# A nanobody against ribonuclease VapC

The target is ribonuclease VapC from Chloroflexota: MAGLTETLARHRLVGLDTAVFIYLLEDVPPYAALARSVLESIASGAVGGVTSALSLMELAVKPLRAGRADLADEYEARISGISNLLVAELDRTALRRAAEIRASYRLQPADALRVGACLRHGATAFLTNDRDFRRLDEIDVILLSDYLEHDGLIDDGQR

The starting nanobody, numbered sequentially along its chain: QVQLQESGGGLVQAGDSLRLSCAASGRTSRIAAIGWFRQAPGKEREFVAGINLIDGSTHYADFVKGRFTISRDNVKNTVYLQMNSLKPEDTAVYYCAADVLLGSSFKEEYFKYWGQGTQVTVSS

Structure prediction before any mutation:
Amino acid sequence: MAGLTETLARHRLVGLDTAVFIYLLEDVPPYAALARSVLESIASGAVGGVTSALSLMELAVKPLRAGRADLADEYEARISGISNLLVAELDRTALRRAAEIRASYRLQPADALRVGACLRHGATAFLTNDRDFRRLDEIDVILLSDYLEHDGLIDDGQR
Amino acid sequence: QVQLQESGGGLVQAGDSLRLSCAASGRTSRIAAIGWFRQAPGKEREFVAGINLIDGSTHYADFVKGRFTISRDNVKNTVYLQMNSLKPEDTAVYYCAADVLLGSSFKEEYFKYWGQGTQVTVSS
Repeated sequence: MAGLTETLARHRLVGLDTAVFIYLLEDVPPYAALARSVLESIASGAVGGVTSALSLMELAVKPLRAGRADLADEYEARISGISNLLVAELDRTALRRAAEIRASYRLQPADALRVGACLRHGATAFLTNDRDFRRLDEIDVILLSDYLEHDGLIDDGQR
Repeated sequence: QVQLQESGGGLVQAGDSLRLSCAASGRTSRIAAIGWFRQAPGKEREFVAGINLIDGSTHYADFVKGRFTISRDNVKNTVYLQMNSLKPEDTAVYYCAADVLLGSSFKEEYFKYWGQGTQVTVSS
């Protein structure tokens, strides 16, 4: 089985769910290393990336609740500064795309907005751990959980 | 894009202290973390201490056991490693390194920018 970043590199543009940033920022096992590898591949230009501006909103909530507007500002600046990562605005074209997705697949509004913003910019893959996105036909949904290494098993074709 | 310069190394006796400095220049606003690594002759390079510049958290290898303290001076764009109670085993070239992504982990492969290193020699 090809590795995650090798798989993503086959796509013109990869949409990122907010969870990818959370896994890295909060060092969440077992996904932190996968999230790091993906974001390094985007920053180096090996993979093109897009995420919805909703990611910035979602990442700001915890710092703002703690009275840390400075930390919320740092998260926004750092993510917006990642080379080759587009932070997609929710313009009317993105909103229409999200409405079409929600109508066809009954995703929750925030999920439809996340993937709709990415589709608006031509993403051909969407990286997430939320299995609900697998209902979509318009985009290749890639789960981080499918690329975890397993203890005691070395050969990827046998597991 | 980012340049790092270590200073403060030297020859000291066991039990002495040294303070290493890592001065950053270039696109310093992109630096998310600074880590100190060391390499003794014939050994693999190993993590010593690190600071996440986004949230201010500090991280230490187990062998440090409270002897070293990492700190920063944002005005000077400098990170310090205060090394107390030095042992001959601490003899190594010490490198500072920068991560310009998100700074949550101190694995060596995540650090893309490296200084030239400064020698610390601890005699018994």

All structures and binding outcomes described here come from computation, not measurement.

## CDR1 at target R78 and CDR3 at target L24

The first variant makes the substitution R30S in the binder's CDR1, where the arginine's backbone hydrogen bonds to target R78. Predicted binding is reduced, and the starting design remains the template. The variant cannot be placed reliably on the target, and since serine could make the same backbone bond, the contacts offer no explanation.

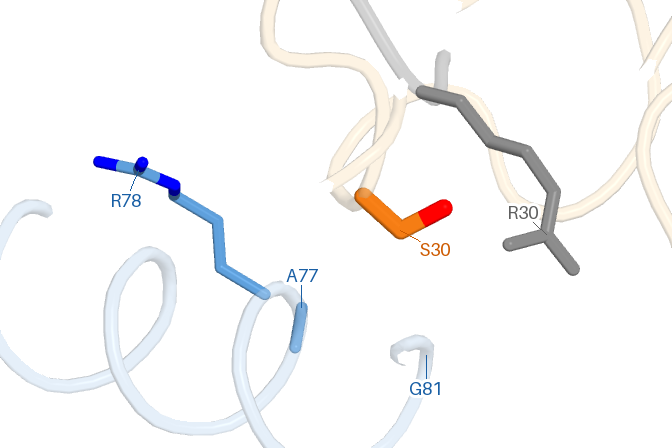
R30S near target A77, R78 and G81, with the old side chain gray, the new one orange and target residues blue. Each close-up shows one of several predicted models, with close polar atoms joined by dashes; the text follows the consensus of the predictions, so the two can differ.

Next, D55T in CDR2 is paired with S104N in CDR3. D55 only grazes target L71, whereas S104 hydrogen bonds to the backbone of target L24 and rests against L24 and L25. The calculation disfavors the pair. Its binding geometry is uncertain, and either substitution could be responsible.

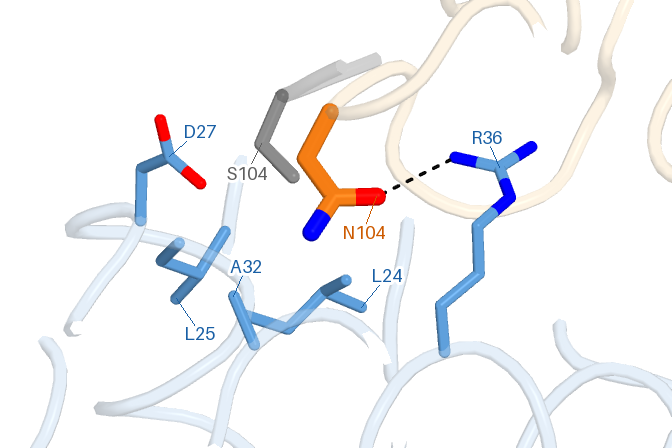
S104N with target L24, L25, D27 and R36.

S104N is then made alone, replacing the same serine beside target L24 and L25. The modelled interface deteriorates, with no dependable placement. Asparagine's longer amide may not reproduce the small hydroxyl's hydrogen bond in this template.

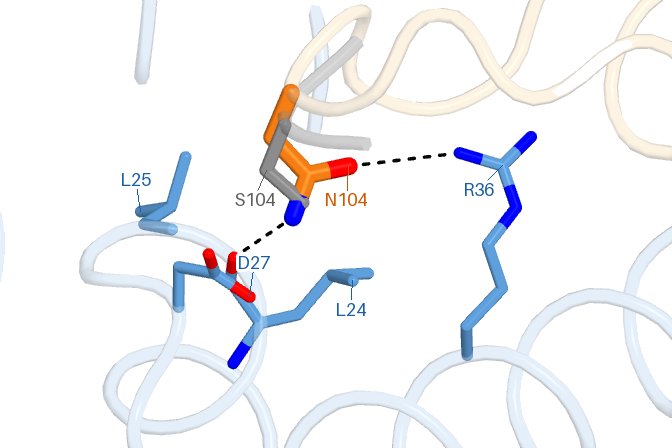
S104N beside target L24, L25, D27 and R36.

Another variant combines I31L and Y110K. The backbone of I31 hydrogen bonds to target R78, while Y110, in CDR3, lies against target R36 and forms a backbone hydrogen bond with it. This is a poorer predicted binder, with unresolved contacts. A lysine beside R36 could bring charge repulsion, although its effect cannot be separated from that of I31L.

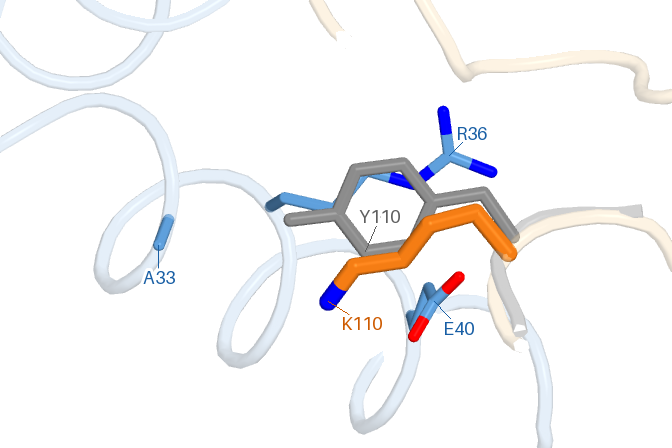
Y110K, overlaid on the template's pose, with target A33, R36 and E40.

R30Y and S104M change the residues that hydrogen bond to target R78 and L24, respectively. Together they are predicted to be damaging. No trustworthy geometry emerges, but methionine lacks serine's hydroxyl, which may contribute.

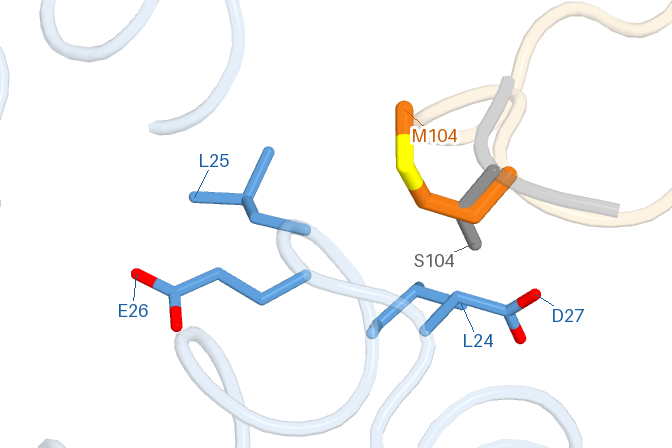
S104M with target L24, L25, E26 and D27.

## CDR2 and the helix bearing target Y75

I54Q replaces a CDR2 isoleucine that nestles against target E74, Y75 and R78. Predicted binding is reduced, so the template is still the starting design. The new contacts are uncertain; a flexible, polar glutamine probably suits the tyrosine ring and neighboring aliphatic stems less well than a branched hydrocarbon does.

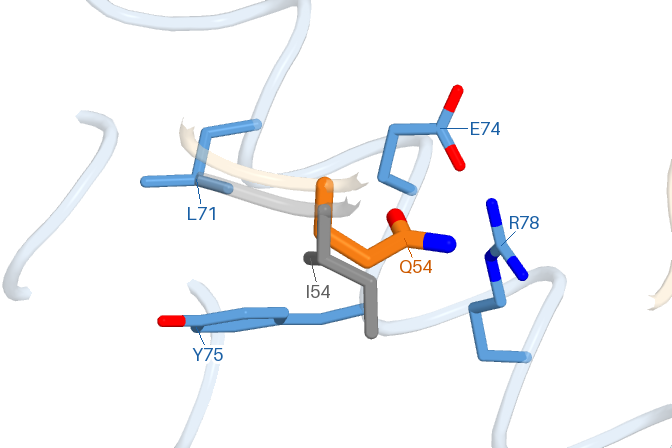
I54Q, overlaid on the template's pose, with target L71, E74, Y75 and R78.

## CDR3 along the helix bearing target R36

V100D alters a CDR3 position that has no persistent contact with the target. The modelled interface improves, and this variant becomes the template. D100 makes no lasting contact either, but its neighbor L101 gains a backbone hydrogen bond to target R36. The benefit may therefore be indirect, through the shape of the loop or a more negative charge beside D99, which forms a salt bridge with R36.

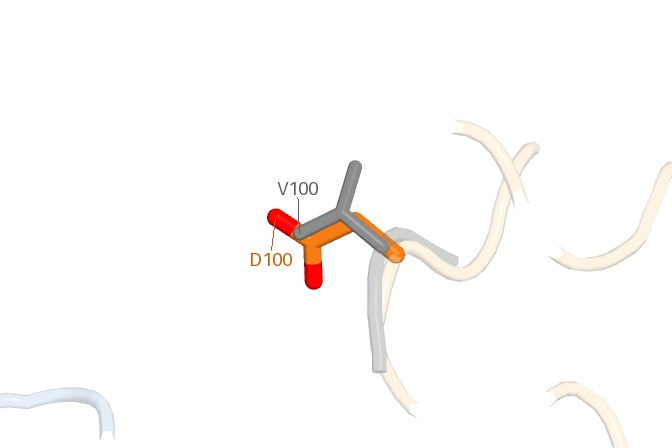
V100D, with no target residue close enough to be drawn.

A32Q and Y110E follow together. The binder's A32, in CDR1, just brushes target R78, and Y110 lies against R36. The calculation strongly disfavors this variant and leaves its position in doubt. Both lysine and glutamate at position 110 have now appeared in poorer designs, suggesting that the aromatic ring matters more than charge, though neither was tried alone.

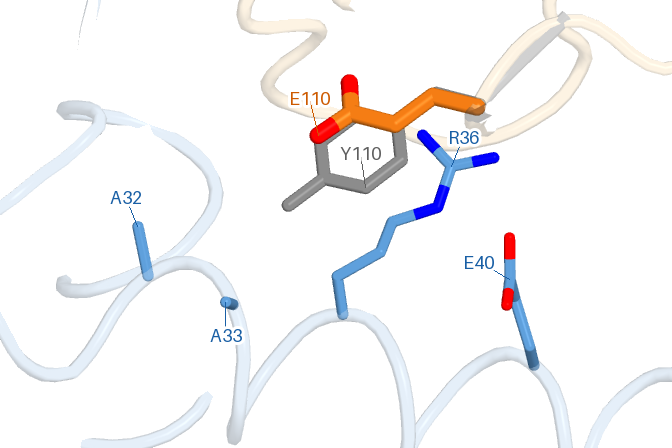
Y110E, overlaid on the template's pose, with target A32, A33, R36 and E40.

D55T returns, this time with L101F. In the current template D55 sits against target L71, while L101 contacts R36, L39, E40 and I82 and keeps its backbone bond to R36. The pair is predicted to be advantageous, and both substitutions are carried forward.

F101 retains that bond and the contacts with R36, L39 and E40, leaving I82 and reaching L24 and A43. T55 lightly touches target R68, L71 and Y75. Elsewhere, S104 loses its packing with L25, and Y110 its backbone bond to R36. The broad phenylalanine ring plausibly covers more of the helix's nonpolar surface, but T55 may share the credit.

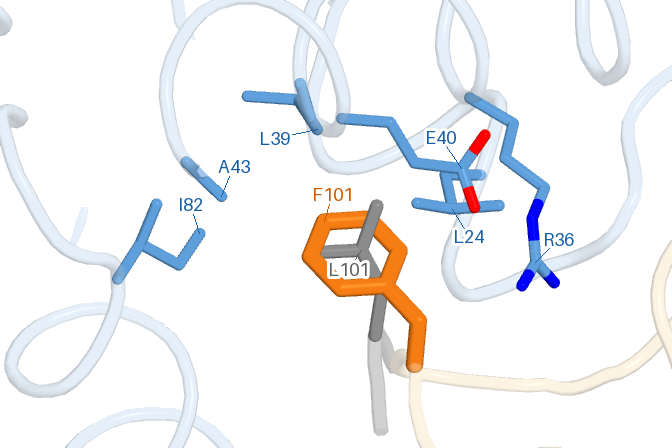
L101F with target L24, R36, L39, E40, A43 and I82.

## Between target L25 and R78

A32W puts tryptophan in place of the CDR1 alanine that only skims target R78. Predicted binding is improved, and W32 joins the template. Its indole settles against target L25, Y75 and R78, apparently filling space that alanine leaves empty with a flat surface suited to leucine, tyrosine and arginine alike.

The surrounding contacts shift as well. I54 gains a backbone hydrogen bond to target R68, and S104 now bonds to the backbone of L25. I54 no longer lies against R78, and the backbone bonds from I31 to R78 and from F101 to R36 disappear.

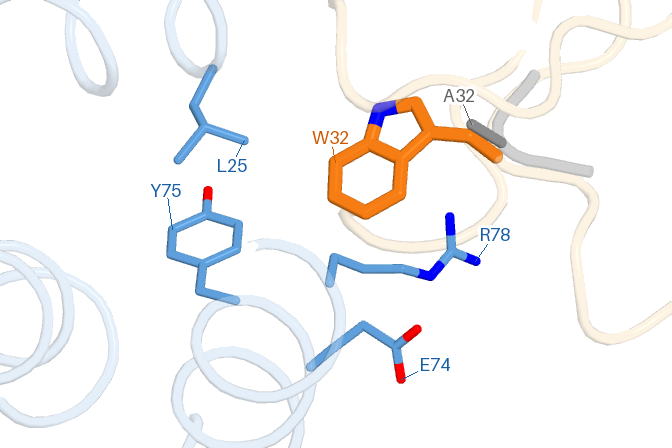
A32W with target L25, E74, Y75 and R78.

## The CDR contacts around W32

I54D is combined with F101V. I54 has its backbone bond to target R68 and leans on E74, while F101 covers L24, R36, L39 and E40. The modelled interface deteriorates sharply, and the nanobody has no well-defined position. Aspartate could repel E74, and valine is probably too short to cover the phenylalanine's patch; either or both may be at work.

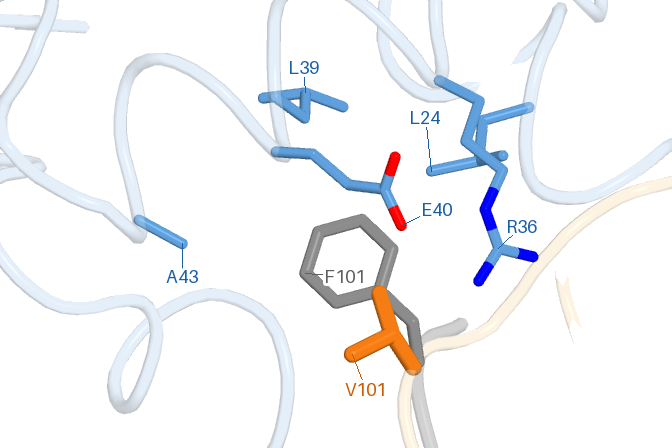
F101V, overlaid on the template's pose, with target L24, R36, L39, E40 and A43.

S104N is tried on the W32 template, where the serine hydrogen bonds to the backbone of target L25. The result is a much poorer predicted binder. N104 makes only glancing contact with L24, L25 and D27, and the lost hydrogen bond may matter in this setting.

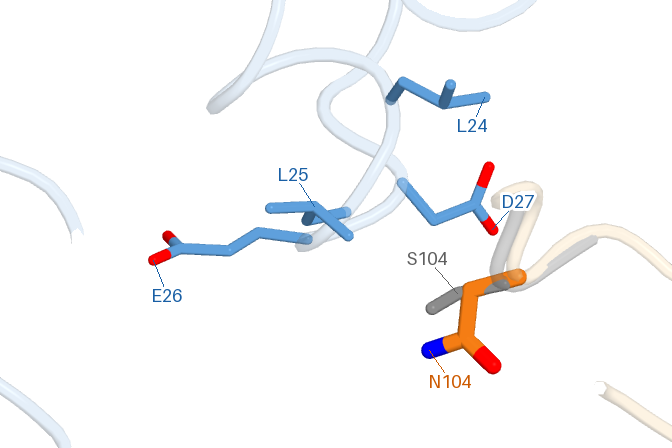
S104N with target L24, L25, E26 and D27.

S29R and F101L come next. The backbone of S29, in CDR1, hydrogen bonds to target R78, and F101 still spans L24, R36, L39 and E40. Predicted binding is greatly reduced, with no reliable geometry, and the template is kept. Arginine brings like charge near R78, while leucine gives up the aromatic ring, but their contributions cannot be told apart.

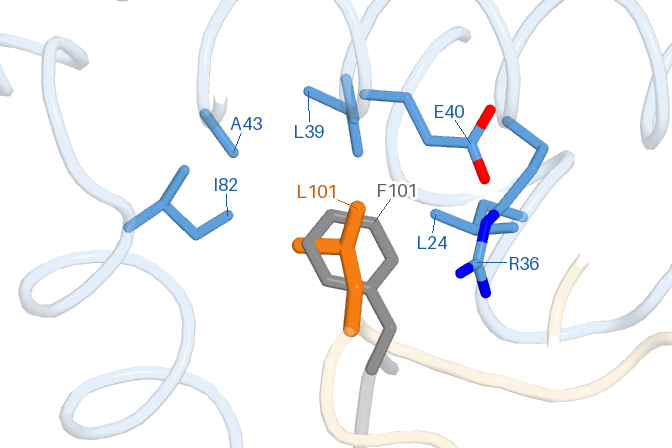
F101L with target L24, R36, L39, E40, A43 and I82.

## CDR1 positions 30 and 33, and CDR3 position 104

R30S is now paired with A33T. R30 has its backbone bond to target R78, and the binder's A33 has no consistent target contact. This variant is favored by the calculation and becomes the template.

S30 keeps the backbone bond, and T33 remains out of steady contact. W32 gains target E74, while the binder's L102 loses I82. Removing a positive charge near R78 could help, but R30S alone was disfavored in the starting design, so any benefit would seem to depend on W32, T33 or other accumulated changes.

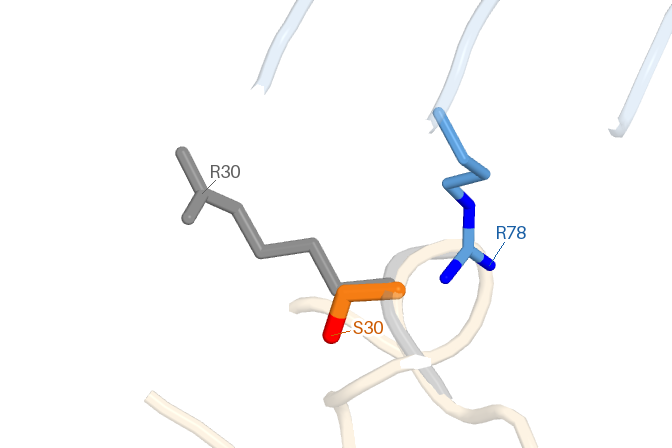
R30S beside target R78.

On this template, S104N again replaces a serine bonded to the backbone of target L25. The modelled interface improves, and N104 is retained. The asparagine only grazes L24, L25 and D27, just as it did when predicted binding fell sharply, so its contacts do not explain the reversal. The two templates differ only at positions 30 and 33, which suggests that the preference here is coupled to CDR1.

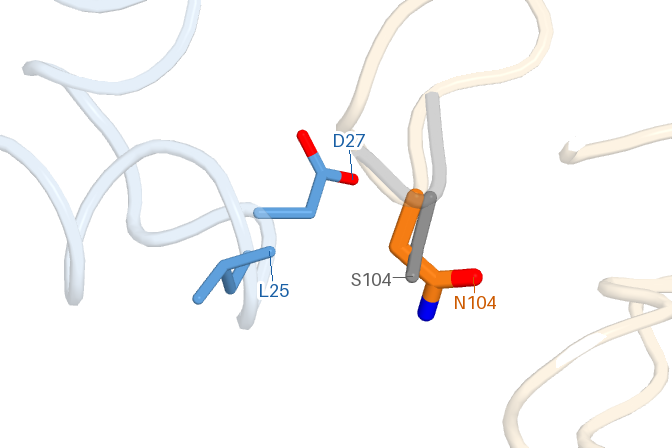
S104N with target L25 and D27.

S30R restores arginine where the serine's backbone hydrogen bonds to target R78. It is predicted to be severely damaging, and S30 stays. R30 loses the bond and makes only faint contact with R78. This isolates the preference for serine in the present template, perhaps because a long, positive side chain is hard to accommodate once the loop is arranged around W32.

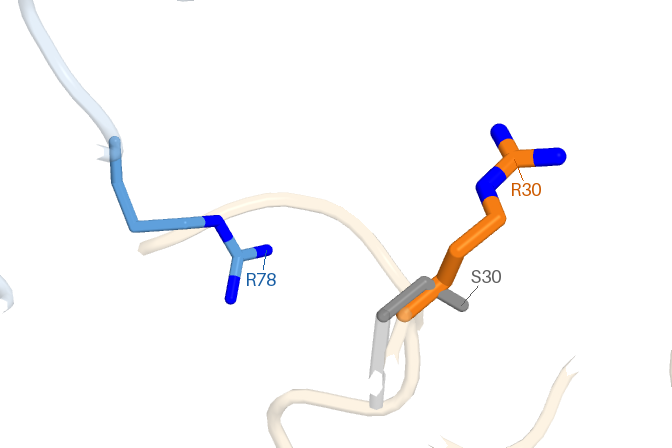
S30R beside target R78.

## The resulting interface

The best design carries R30S, A32W, A33T, D55T, V100D, L101F and S104N. It is a far better predicted binder than the starting nanobody, and its interface is modelled with confidence.

Its sequence is: QVQLQESGGGLVQAGDSLRLSCAASGRTSSIWTIGWFRQAPGKEREFVAGINLITGSTHYADFVKGRFTISRDNVKNTVYLQMNSLKPEDTAVYYCAADDFLGNSFKEEYFKYWGQGTQVTVSS

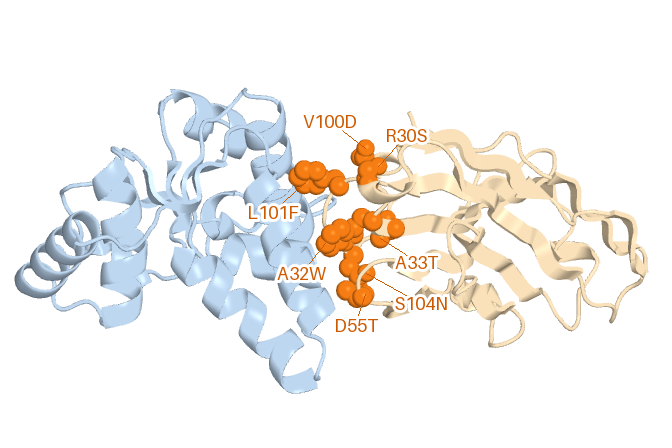
The final complex, with the target pale blue, the binder pale orange and side chains that differ from the start as orange spheres.

The predictions favor large nonpolar side chains at the center of this site. Binder W32 lies against target L25, E74, Y75 and R78; F101 covers R36, L39 and E40; and L102, never varied, meets L24, L25, R78 and I82. Target R36 is held by a salt bridge from the acidic D99 and by the ring of Y110.

Backbone hydrogen bonds secure the edges. The small, neutral S29 and S30 bond to target R78, while I54 and T55 bond to R68 and rest their branched side chains on E74 and L71, respectively. Aspartate is favored at position 100 despite making no steady contact.

The calculations argue against glutamine at position 54 and against arginine at 30 in the final design. Less directly, because they were tested only in pairs, they discourage aspartate at 54, arginine at 29, a smaller residue at 101 and a charged replacement for Y110. Positions 30 and 104 have no fixed preference: the same substitution can be disfavored in one template and favored in another, so it is worth retesting after the rest of the interface changes.